Side-chain changes in a minibinder for a polyketide cyclase family protein

The target was a polyketide cyclase/dehydrase/lipid transport protein from Pseudonocardiaceae.

Target sequence: MVDETFLAVPPERLAREFADPARWRRLWPDLDLRVFADRGPQGVRWSVVGDAWRGSMEVWLEAVGDGTVLHWFLRVDPVGAPLGRRAATREAQRRQRAAKVLAFALKDRLEAGRPPGVPPAHPDEGPITFA

Starting binder sequence: MTFSEKAYKVREFLKKHKISAKEVFKNIDKTRKEFKKEYGFKVISAIVKDVATHLEKELLKKALQ

Backbone model:
Amino acid sequence: MVDETFLAVPPERLAREFADPARWRRLWPDLDLRVFADRGPQGVRWSVVGDAWRGSMEVWLEAVGDGTVLHWFLRVDPVGAPLGRRAATREAQRRQRAAKVLAFALKDRLEAGRPPGVPPAHPDEGPITFA
Amino acid sequence: MTFSEKAYKVREFLKKHKISAKEVFKNIDKTRKEFKKEYGFKVISAIVKDVATHLEKELLKKALQ
Repeated sequence: MVDETFLAVPPERLAREFADPARWRRLWPDLDLRVFADRGPQGVRWSVVGDAWRGSMEVWLEAVGDGTVLHWFLRVDPVGAPLGRRAATREAQRRQRAAKVLAFALKDRLEAGRPPGVPPAHPDEGPITFA
Repeated sequence: MTFSEKAYKVREFLKKHKISAKEVFKNIDKTRKEFKKEYGFKVISAIVKDVATHLEKELLKKALQ
């Protein structure tokens, strides 16, 4: 599963959203995550190691101009019996939608309602100030 | 031309040709070339990706209603 979202936020600022274990555990409460590689401004890779799901998850932060493309990857299999075809499709769609909703929530919060296509006033200081 | 005016034209281009955000991220150079051919001016990748992301957000919000 893959998701890509553009945020007008520098990679260094966006990386802070994934640095706090308490935060990304709240973001993915049904996944048992262990950091496999912390790449700082470039993102984080996790192993998914639990009783329900096993595999990997990655956030890759690609610098694009003054902003970032947030790449999210999830590769998990259920522990034990495979899901049936319809159940597997529903689970994948649920995961995909949740990842997109999360990315949009980050965009809304970190950009503070910045208009589409308009650069942030202070890209290093976070949200646009409307004066 | 202002950033807001450029963004509006990019938005209308993506809607007219039904270009998804996924397609934009995969084929950004092609999308920019096609935009320039139709609208007559160059637009940077960050604007196109940002506008495409905003359109995707609008579509998701509508689909959840």

All structures, and whether each change helped or hurt binding, were computed and never checked by measurement.

The first mutant changed Ala46 to Leu and Thr53 to Trp, both in the binder's fourth helix. Ala46 had rested against target Phe6, while Thr53 hydrogen-bonded to the Phe6 backbone and touched target Lys107. Predicted affinity decreased sharply relative to the starting design. No reliable complex emerged, perhaps because larger side chains crowded this close approach and displaced the hydrogen bond.

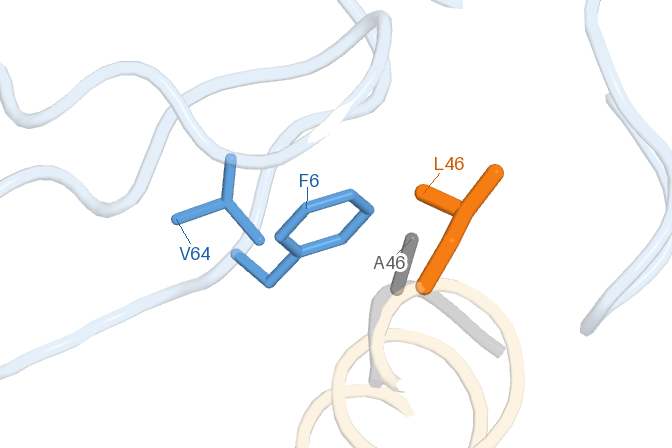
Ala46 to Leu is overlaid on the earlier pose near target Phe6 and Val64, with the old side chain gray, the new one orange and target residues blue. Each close-up shows one of several predicted models, with close polar atoms joined by dashes; only those that persist from model to model count as bonds in the text.

The second mutant changed Lys49 to Leu and Thr53 to Tyr. Both original residues met target Phe6, the lysine through packing and the threonine through its hydrogen bond. This was a far poorer predicted binder, with no dependable pose. Tyrosine carries a hydroxyl, but probably too far from the helix to stand in for threonine's.

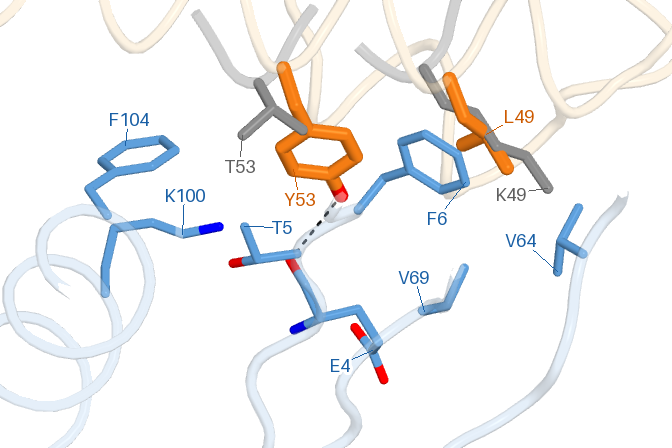
Thr53 to Tyr and Lys49 to Leu are shown with target Thr5, Phe6, Val64 and Phe104.

Next, Ala46 was changed to Ser and Asp50 to Arg. Both had touched target Phe6. Asp50 also formed salt bridges with target Lys107 and Arg114, hydrogen-bonded to the Gly117 backbone and lay near the like-charged Glu111. Predicted affinity increased, and this mutant became the current lead.

The binder shifted on the target. Ser46 touched Val64 as well as Phe6, while Arg50 stayed on Phe6 and traded the aspartate's polar contacts for a salt bridge with Asp66, despite lying near the positive Arg114. Binder Thr53 gained packing on Phe6, whereas binder Phe3, Phe25 and His54 lost touch with target Val118, Phe6 and Lys107, respectively. The new seating may have suited the surface better, but neither change could be credited alone.

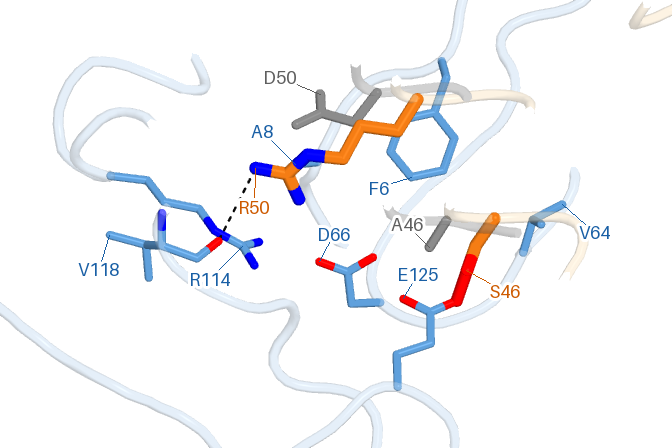
Asp50 to Arg and Ala46 to Ser appear with target Phe6, Val64, Asp66 and Arg114.

On this new background, Ser46 was changed to Gln and Thr53 to Val. The serine had touched target Phe6 and Val64, and the threonine Thr5, Phe6 and Lys107. The mutant ranked far below the current lead and could not be placed reliably. Valine has threonine's shape without its hydroxyl, so a lost hydrogen bond was a plausible cause, as was glutamine's length.

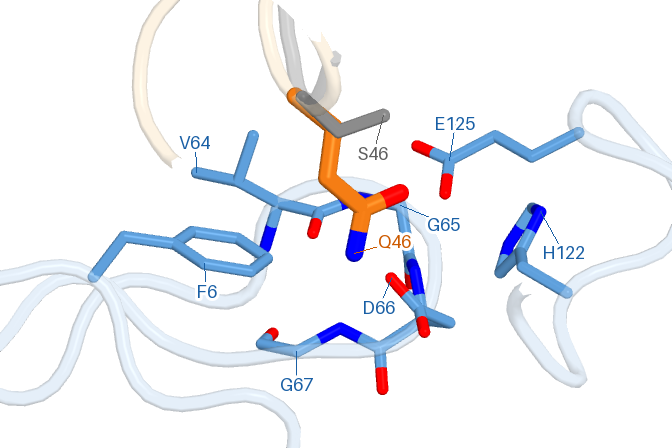
Ser46 to Gln is overlaid on the earlier pose near target Phe6, Val64 and Asp66.

Another mutant changed Phe3 to Tyr in the binder's first helix and Phe25 to Asn in its second. Phe3 had only grazed target Glu125, while Phe25 lay against Glu4, Thr5 and Val69 on the target's strands. The pair was computed to be strongly unfavorable. The binding mode became uncertain, possibly because a small, polar asparagine could not cover the surface that the ring had.

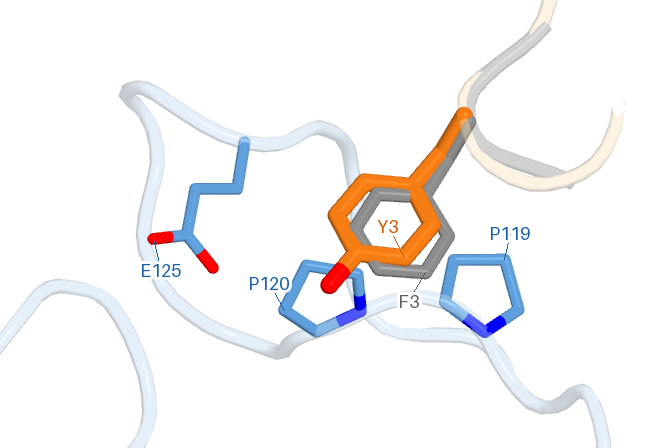
Phe3 to Tyr is overlaid on the earlier pose near target Pro119, Pro120 and Glu125.

Arg50 to Val was then combined with Lys57 to Leu. Arg50 had paired with target Asp66 and touched Phe6; Lys57 had paired with target Asp108 and lain against Phe104. These changes were predicted to be very damaging, and no clear pose remained. Hydrophobic side chains could not replace the salt bridges, which may explain the loss.

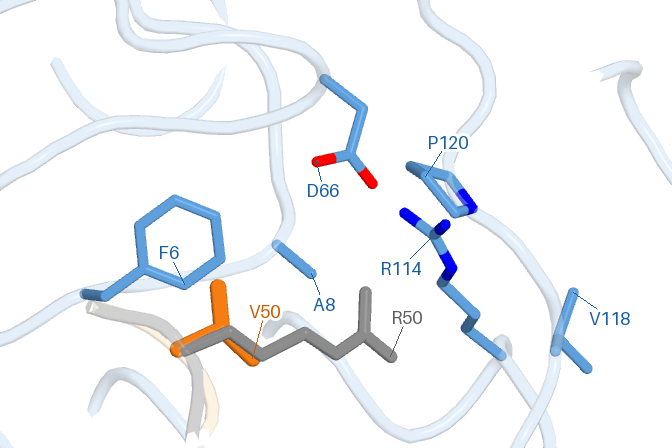
Arg50 to Val is overlaid on the earlier pose near target Phe6, Asp66 and Arg114.

The seventh mutant changed Ser46 to Asp and Arg50 to Gln, at positions that had contacted target Val64 and Asp66, respectively, and shared Phe6. Predicted affinity fell steeply. The complex was poorly defined, perhaps because the binder had lost a positive charge and gained a negative one near the target's acidic Asp66.

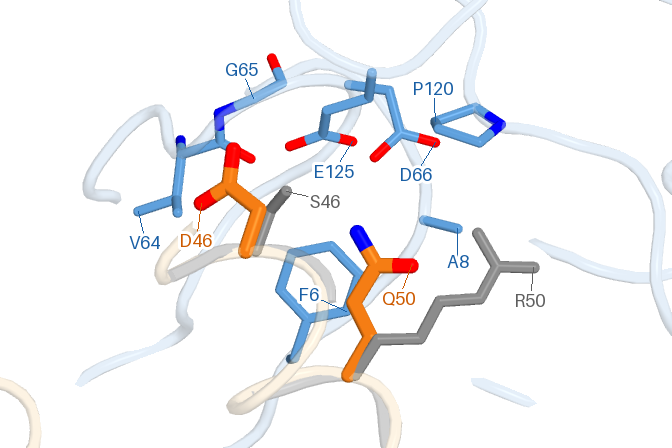
Arg50 to Gln and Ser46 to Asp are overlaid on the earlier pose near target Phe6, Val64 and Asp66.

Phe3 to Val came next, together with Phe25 to Tyr. The former ring had brushed target Glu125, and the latter had covered Glu4, Thr5 and Val69. The result was a much poorer predicted binder without a trustworthy pose. There may have been no room for a hydroxyl at position 25, or the smaller valine may have loosened the binder's own fold.

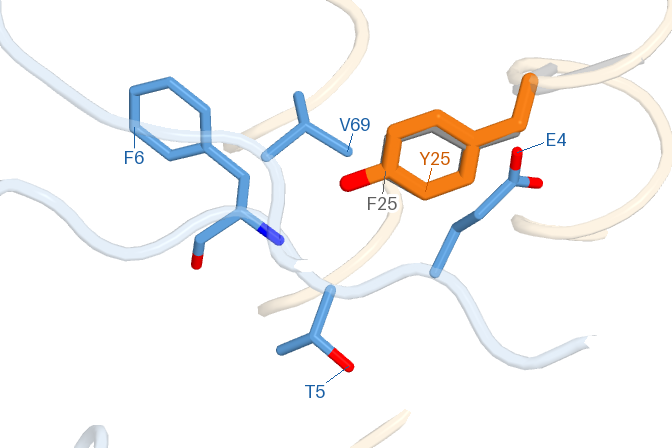
Phe25 to Tyr is overlaid on the earlier pose near target Glu4, Thr5, Phe6 and Val69.

Farther along the binder's fourth helix, Glu56 was changed to Trp and Leu60 to Ile. Both had touched Phe104 on a target helix, and Glu56 also formed a salt bridge with target Lys100, although it sat near the like-charged Asp3. This mutant ranked much worse, and its placement was unresolved. Tryptophan removed the charge pairing, and isoleucine, branched close to the backbone, may have suited the helix less well than leucine.

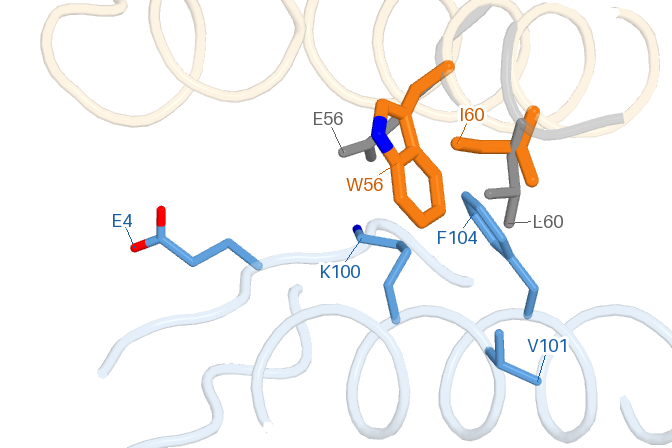
Glu56 to Trp and Leu60 to Ile are overlaid on the earlier pose near target Lys100, Val101 and Phe104.

The tenth mutant changed Ile44 to Arg and Thr53 to Ile. Ile44, in a binder loop, had no lasting target contact, whereas Thr53 hydrogen-bonded to the backbone of target Phe6. A large decrease in predicted affinity followed, with no convincing complex. Like the earlier replacements for Thr53, isoleucine lacked a short hydroxyl-bearing side chain, though the arginine could also have disturbed the loop.

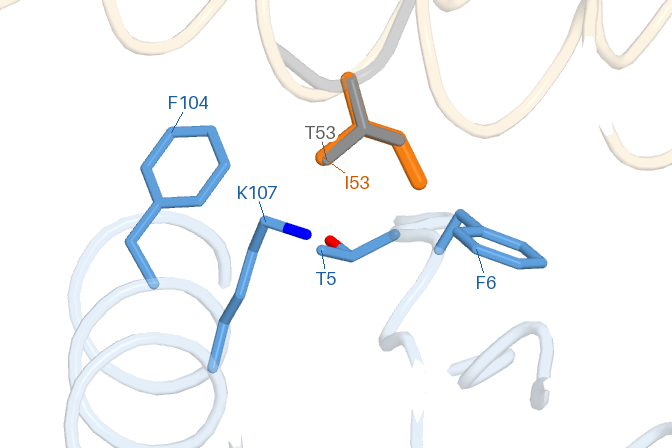
Thr53 to Ile is overlaid on the earlier pose near target Thr5, Phe6, Phe104 and Lys107.

Phe3 to Tyr returned, now with Lys49 to Ile. Phe3 had been at the fringe, by target Glu125, and Lys49 had leaned on target Phe6. The combination was computed to be highly unfavorable and gave no settled pose. Isoleucine may have lacked lysine's reach, but the original contacts offered no clear explanation for so large a loss.

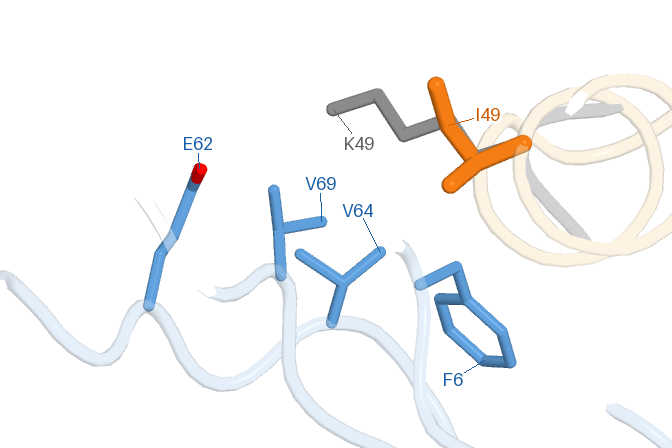
Lys49 to Ile is overlaid on the earlier pose near target Phe6, Val64 and Val69.

The next mutant changed Phe3 to Asp and Ser46 to His. Phe3 had skimmed target Glu125, and Ser46 had sat against Phe6 and Val64. It ranked far worse than the current lead, with no dependable docking. Aspartate could have been repelled by Glu125, and histidine, like the other larger residues tried at position 46, may not have fitted.

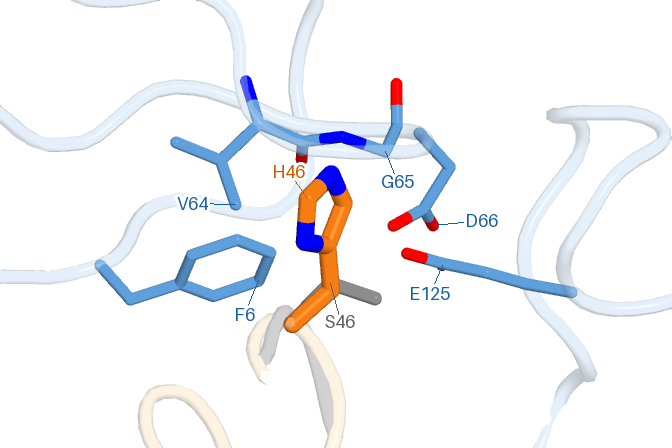
Ser46 to His is overlaid on the earlier pose near target Phe6, Val64 and Asp66.

Phe25 to Leu was paired with Glu56 to Phe. Phe25 had contacted target Glu4, Thr5 and Val69, while Glu56 had met Lys100 and Phe104. Predicted affinity decreased greatly, and the binder found no clear position. Leucine kept the hydrophobic character but not the flat ring, and phenylalanine could not pair with Lys100; either might have mattered.

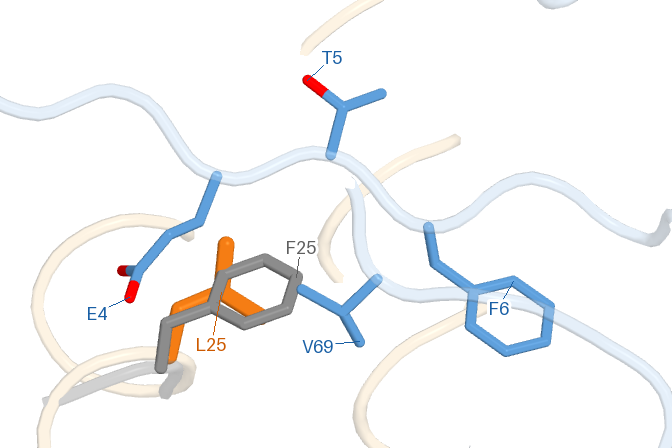
Phe25 to Leu is overlaid on the earlier pose near target Glu4, Thr5, Phe6 and Val69.

The fourteenth mutant changed Arg50 to Val and Lys57 to Met, at the residues that had formed salt bridges with target Asp66 and Asp108. This too was a far poorer predicted binder, with an uncertain pose. Methionine approximates lysine's long, flexible chain without its charge, so shape alone apparently did not suffice, at least alongside Val50.

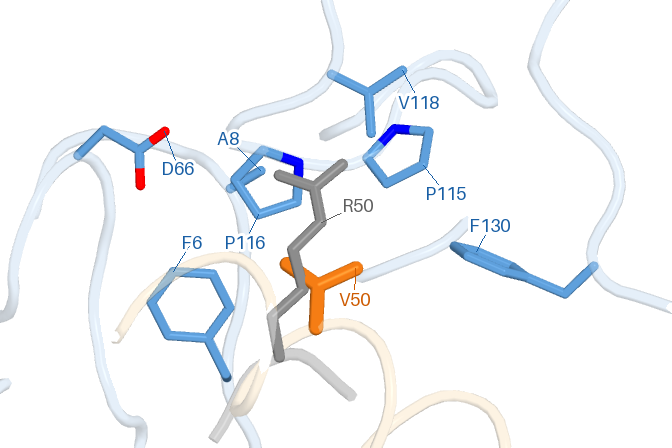
Arg50 to Val is shown with target Phe6, Ala8, Asp66 and Phe130.

Arg50 was then changed to Met and Glu56 to Asp. Their salt-bridge partners on the target had been Asp66 and Lys100, respectively. The changes were predicted to be severely damaging, leaving no credible complex. Methionine removed one charge, while aspartate kept the other on a shorter arm that may have reached Lys100 and Phe104 less easily.

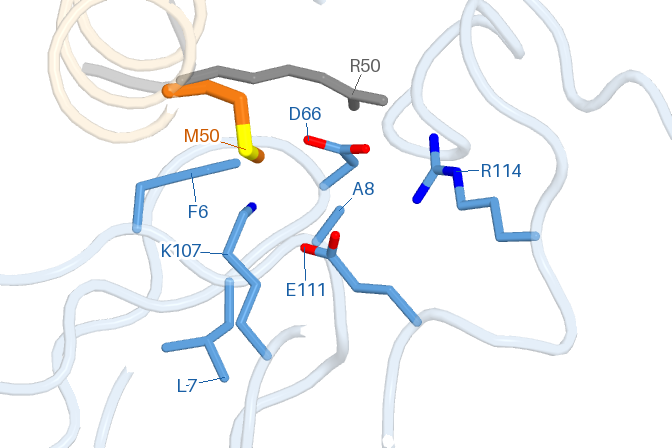
Arg50 to Met is overlaid on the earlier pose near target Phe6, Asp66 and Arg114.

Another mutant changed Phe25 to Lys and Lys57 to Arg. Phe25 had lain across target Glu4, Thr5 and Val69, and Lys57 had contacted Phe104 and Asp108. Its ranking dropped far below that of the current lead, and no pose was well supported. Because arginine preserved the positive charge, losing the ring at position 25 seemed the likelier cause, though this was not isolated.

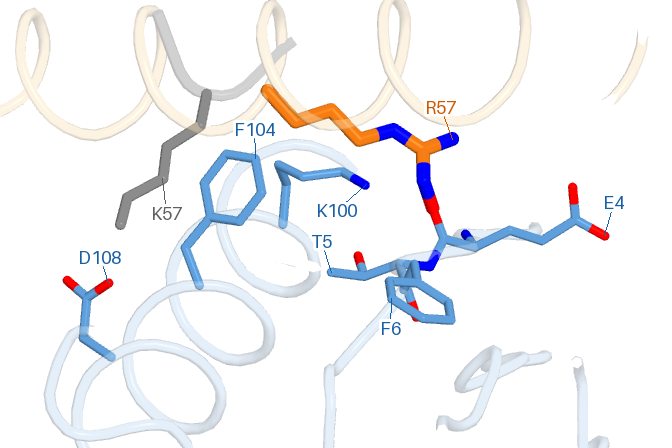
Lys57 to Arg is shown with target Lys100, Phe104 and Asp108.

Lys49 to Pro was tried with Arg50 to His. Both original residues had touched target Phe6, and Arg50 also paired with Asp66. Predicted affinity decreased. The binder adopted a shifted pose in which both new residues touched Phe6 and His50 reached target Pro116, but the Asp66 salt bridge was gone.

Binder Phe3 gained target Pro115 and Pro116, and binder Phe25 regained Phe6. However, binder Ser46, Thr53 and Glu56 lost their packing on target Val64, Phe6 and Phe104, respectively. Proline cannot donate a backbone hydrogen bond and may have distorted the helix carrying these residues.

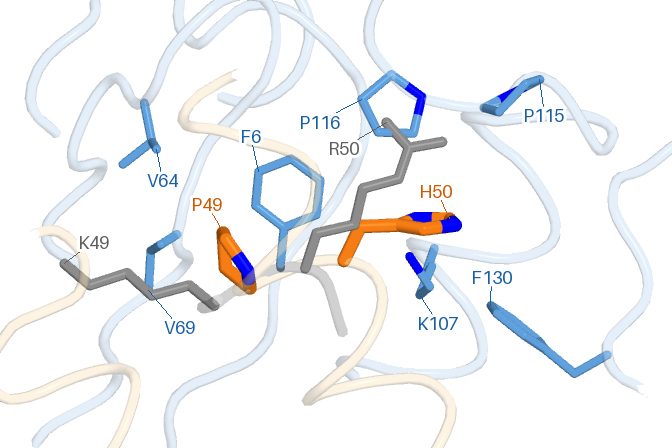
Arg50 to His and Lys49 to Pro appear with target Phe6, Val64 and Pro116.

The eighteenth mutant changed Lys49 to Tyr and Leu60 to Phe. Lys49 had touched only target Phe6, and Leu60 only target Phe104. The pair was computed to be favorable, and this mutant became the current lead.

Tyr49 spread across target Phe6, Val64 and Val69, while Phe60 lay against Arg97, Lys100, Val101 and Phe104. Binder Ala7 also gained contact with target Ile128. Broad rings probably covered these nonpolar surfaces, including the hydrocarbon stems of arginine and lysine, more fully than the aliphatic residues tried at either position. Their separate contributions remained unknown.

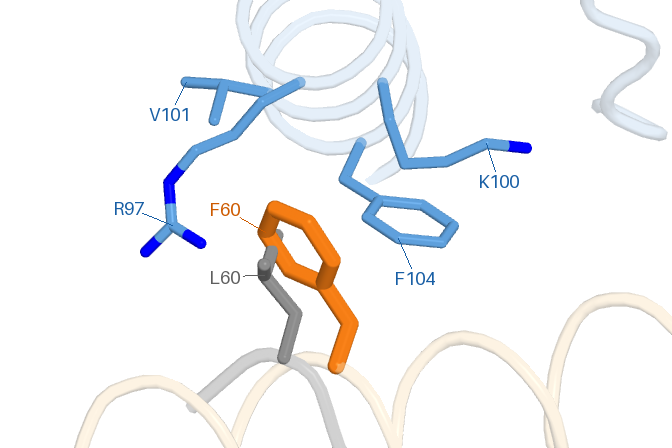
Leu60 to Phe is shown with target Arg97, Lys100, Val101 and Phe104.

From that design, Thr2 was changed to Arg and Leu64 to Val, near opposite ends of the binder. Thr2 had no persistent target contact, and Leu64 only brushed target Arg97. The changes were predicted to be tolerated, leaving the ranking about the same, and were not carried forward. Arg2 grazed target Glu125, while the binder's Val64 made no stable contact, suggesting that both positions were peripheral.

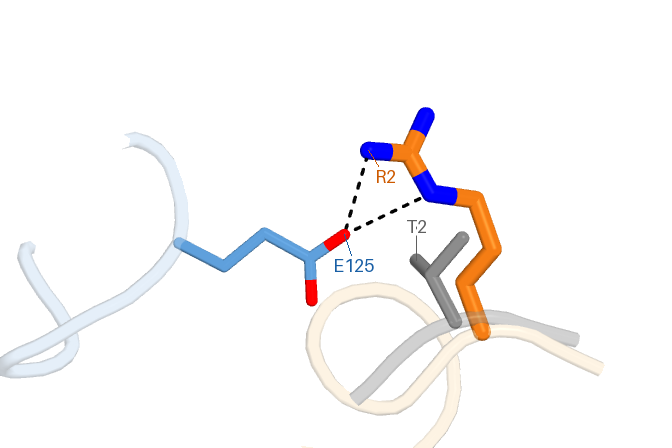
Thr2 to Arg is shown with target Glu125.

The best design overall was the eighteenth mutant, which carried Ala46 to Ser, Lys49 to Tyr, Asp50 to Arg and Leu60 to Phe. It ranked far better than the starting design and had a confidently predicted interface.

Final binder sequence: MTFSEKAYKVREFLKKHKISAKEVFKNIDKTRKEFKKEYGFKVISSIVYRVATHLEKELFKKALQ

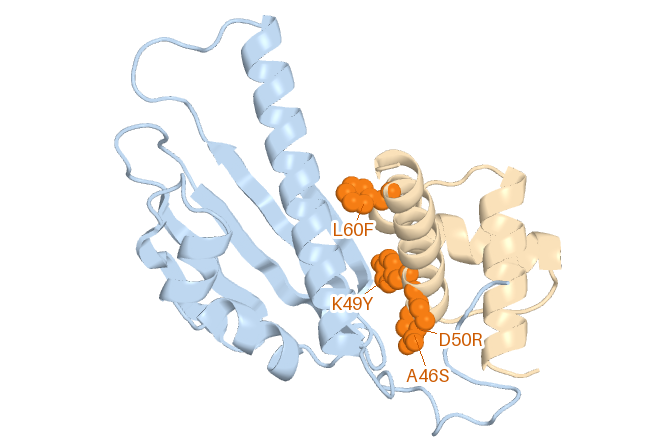
The whole final complex is shown with the target pale blue, the binder pale orange and side chains that differ from the start as orange spheres.

Taken together, the predictions favored a binder whose fourth helix spanned the target's strands around Phe6 and its helix around Phe104. On the strand side, they favored a small residue at binder position 46, aromatic rings at 25 and 49, and Thr53 hydrogen-bonded to the Phe6 backbone. On the helix side, they favored Phe60, with Glu56 and Lys57 pairing with target Lys100 and Asp108.

Arginine was favored at binder position 50, although in the final model it lay against target Phe6 and Ile128 without the Asp66 salt bridge, so its long side chain may have mattered as well as its charge. Binder Phe3 and Ala7 also touched Ile128, and binder Tyr8, Arg11, Val51 and His54 gathered around target Phe130.

Because every mutant carried paired changes, these preferences were inferences. The predictions argued against bulk at position 46, replacing Phe25 or Thr53, proline within the binding helix, and trading the charged residues at 50, 56 and 57 for hydrophobic ones. They favored extending aromatic packing while keeping the hydrogen bond and the salt bridges to the target helix intact.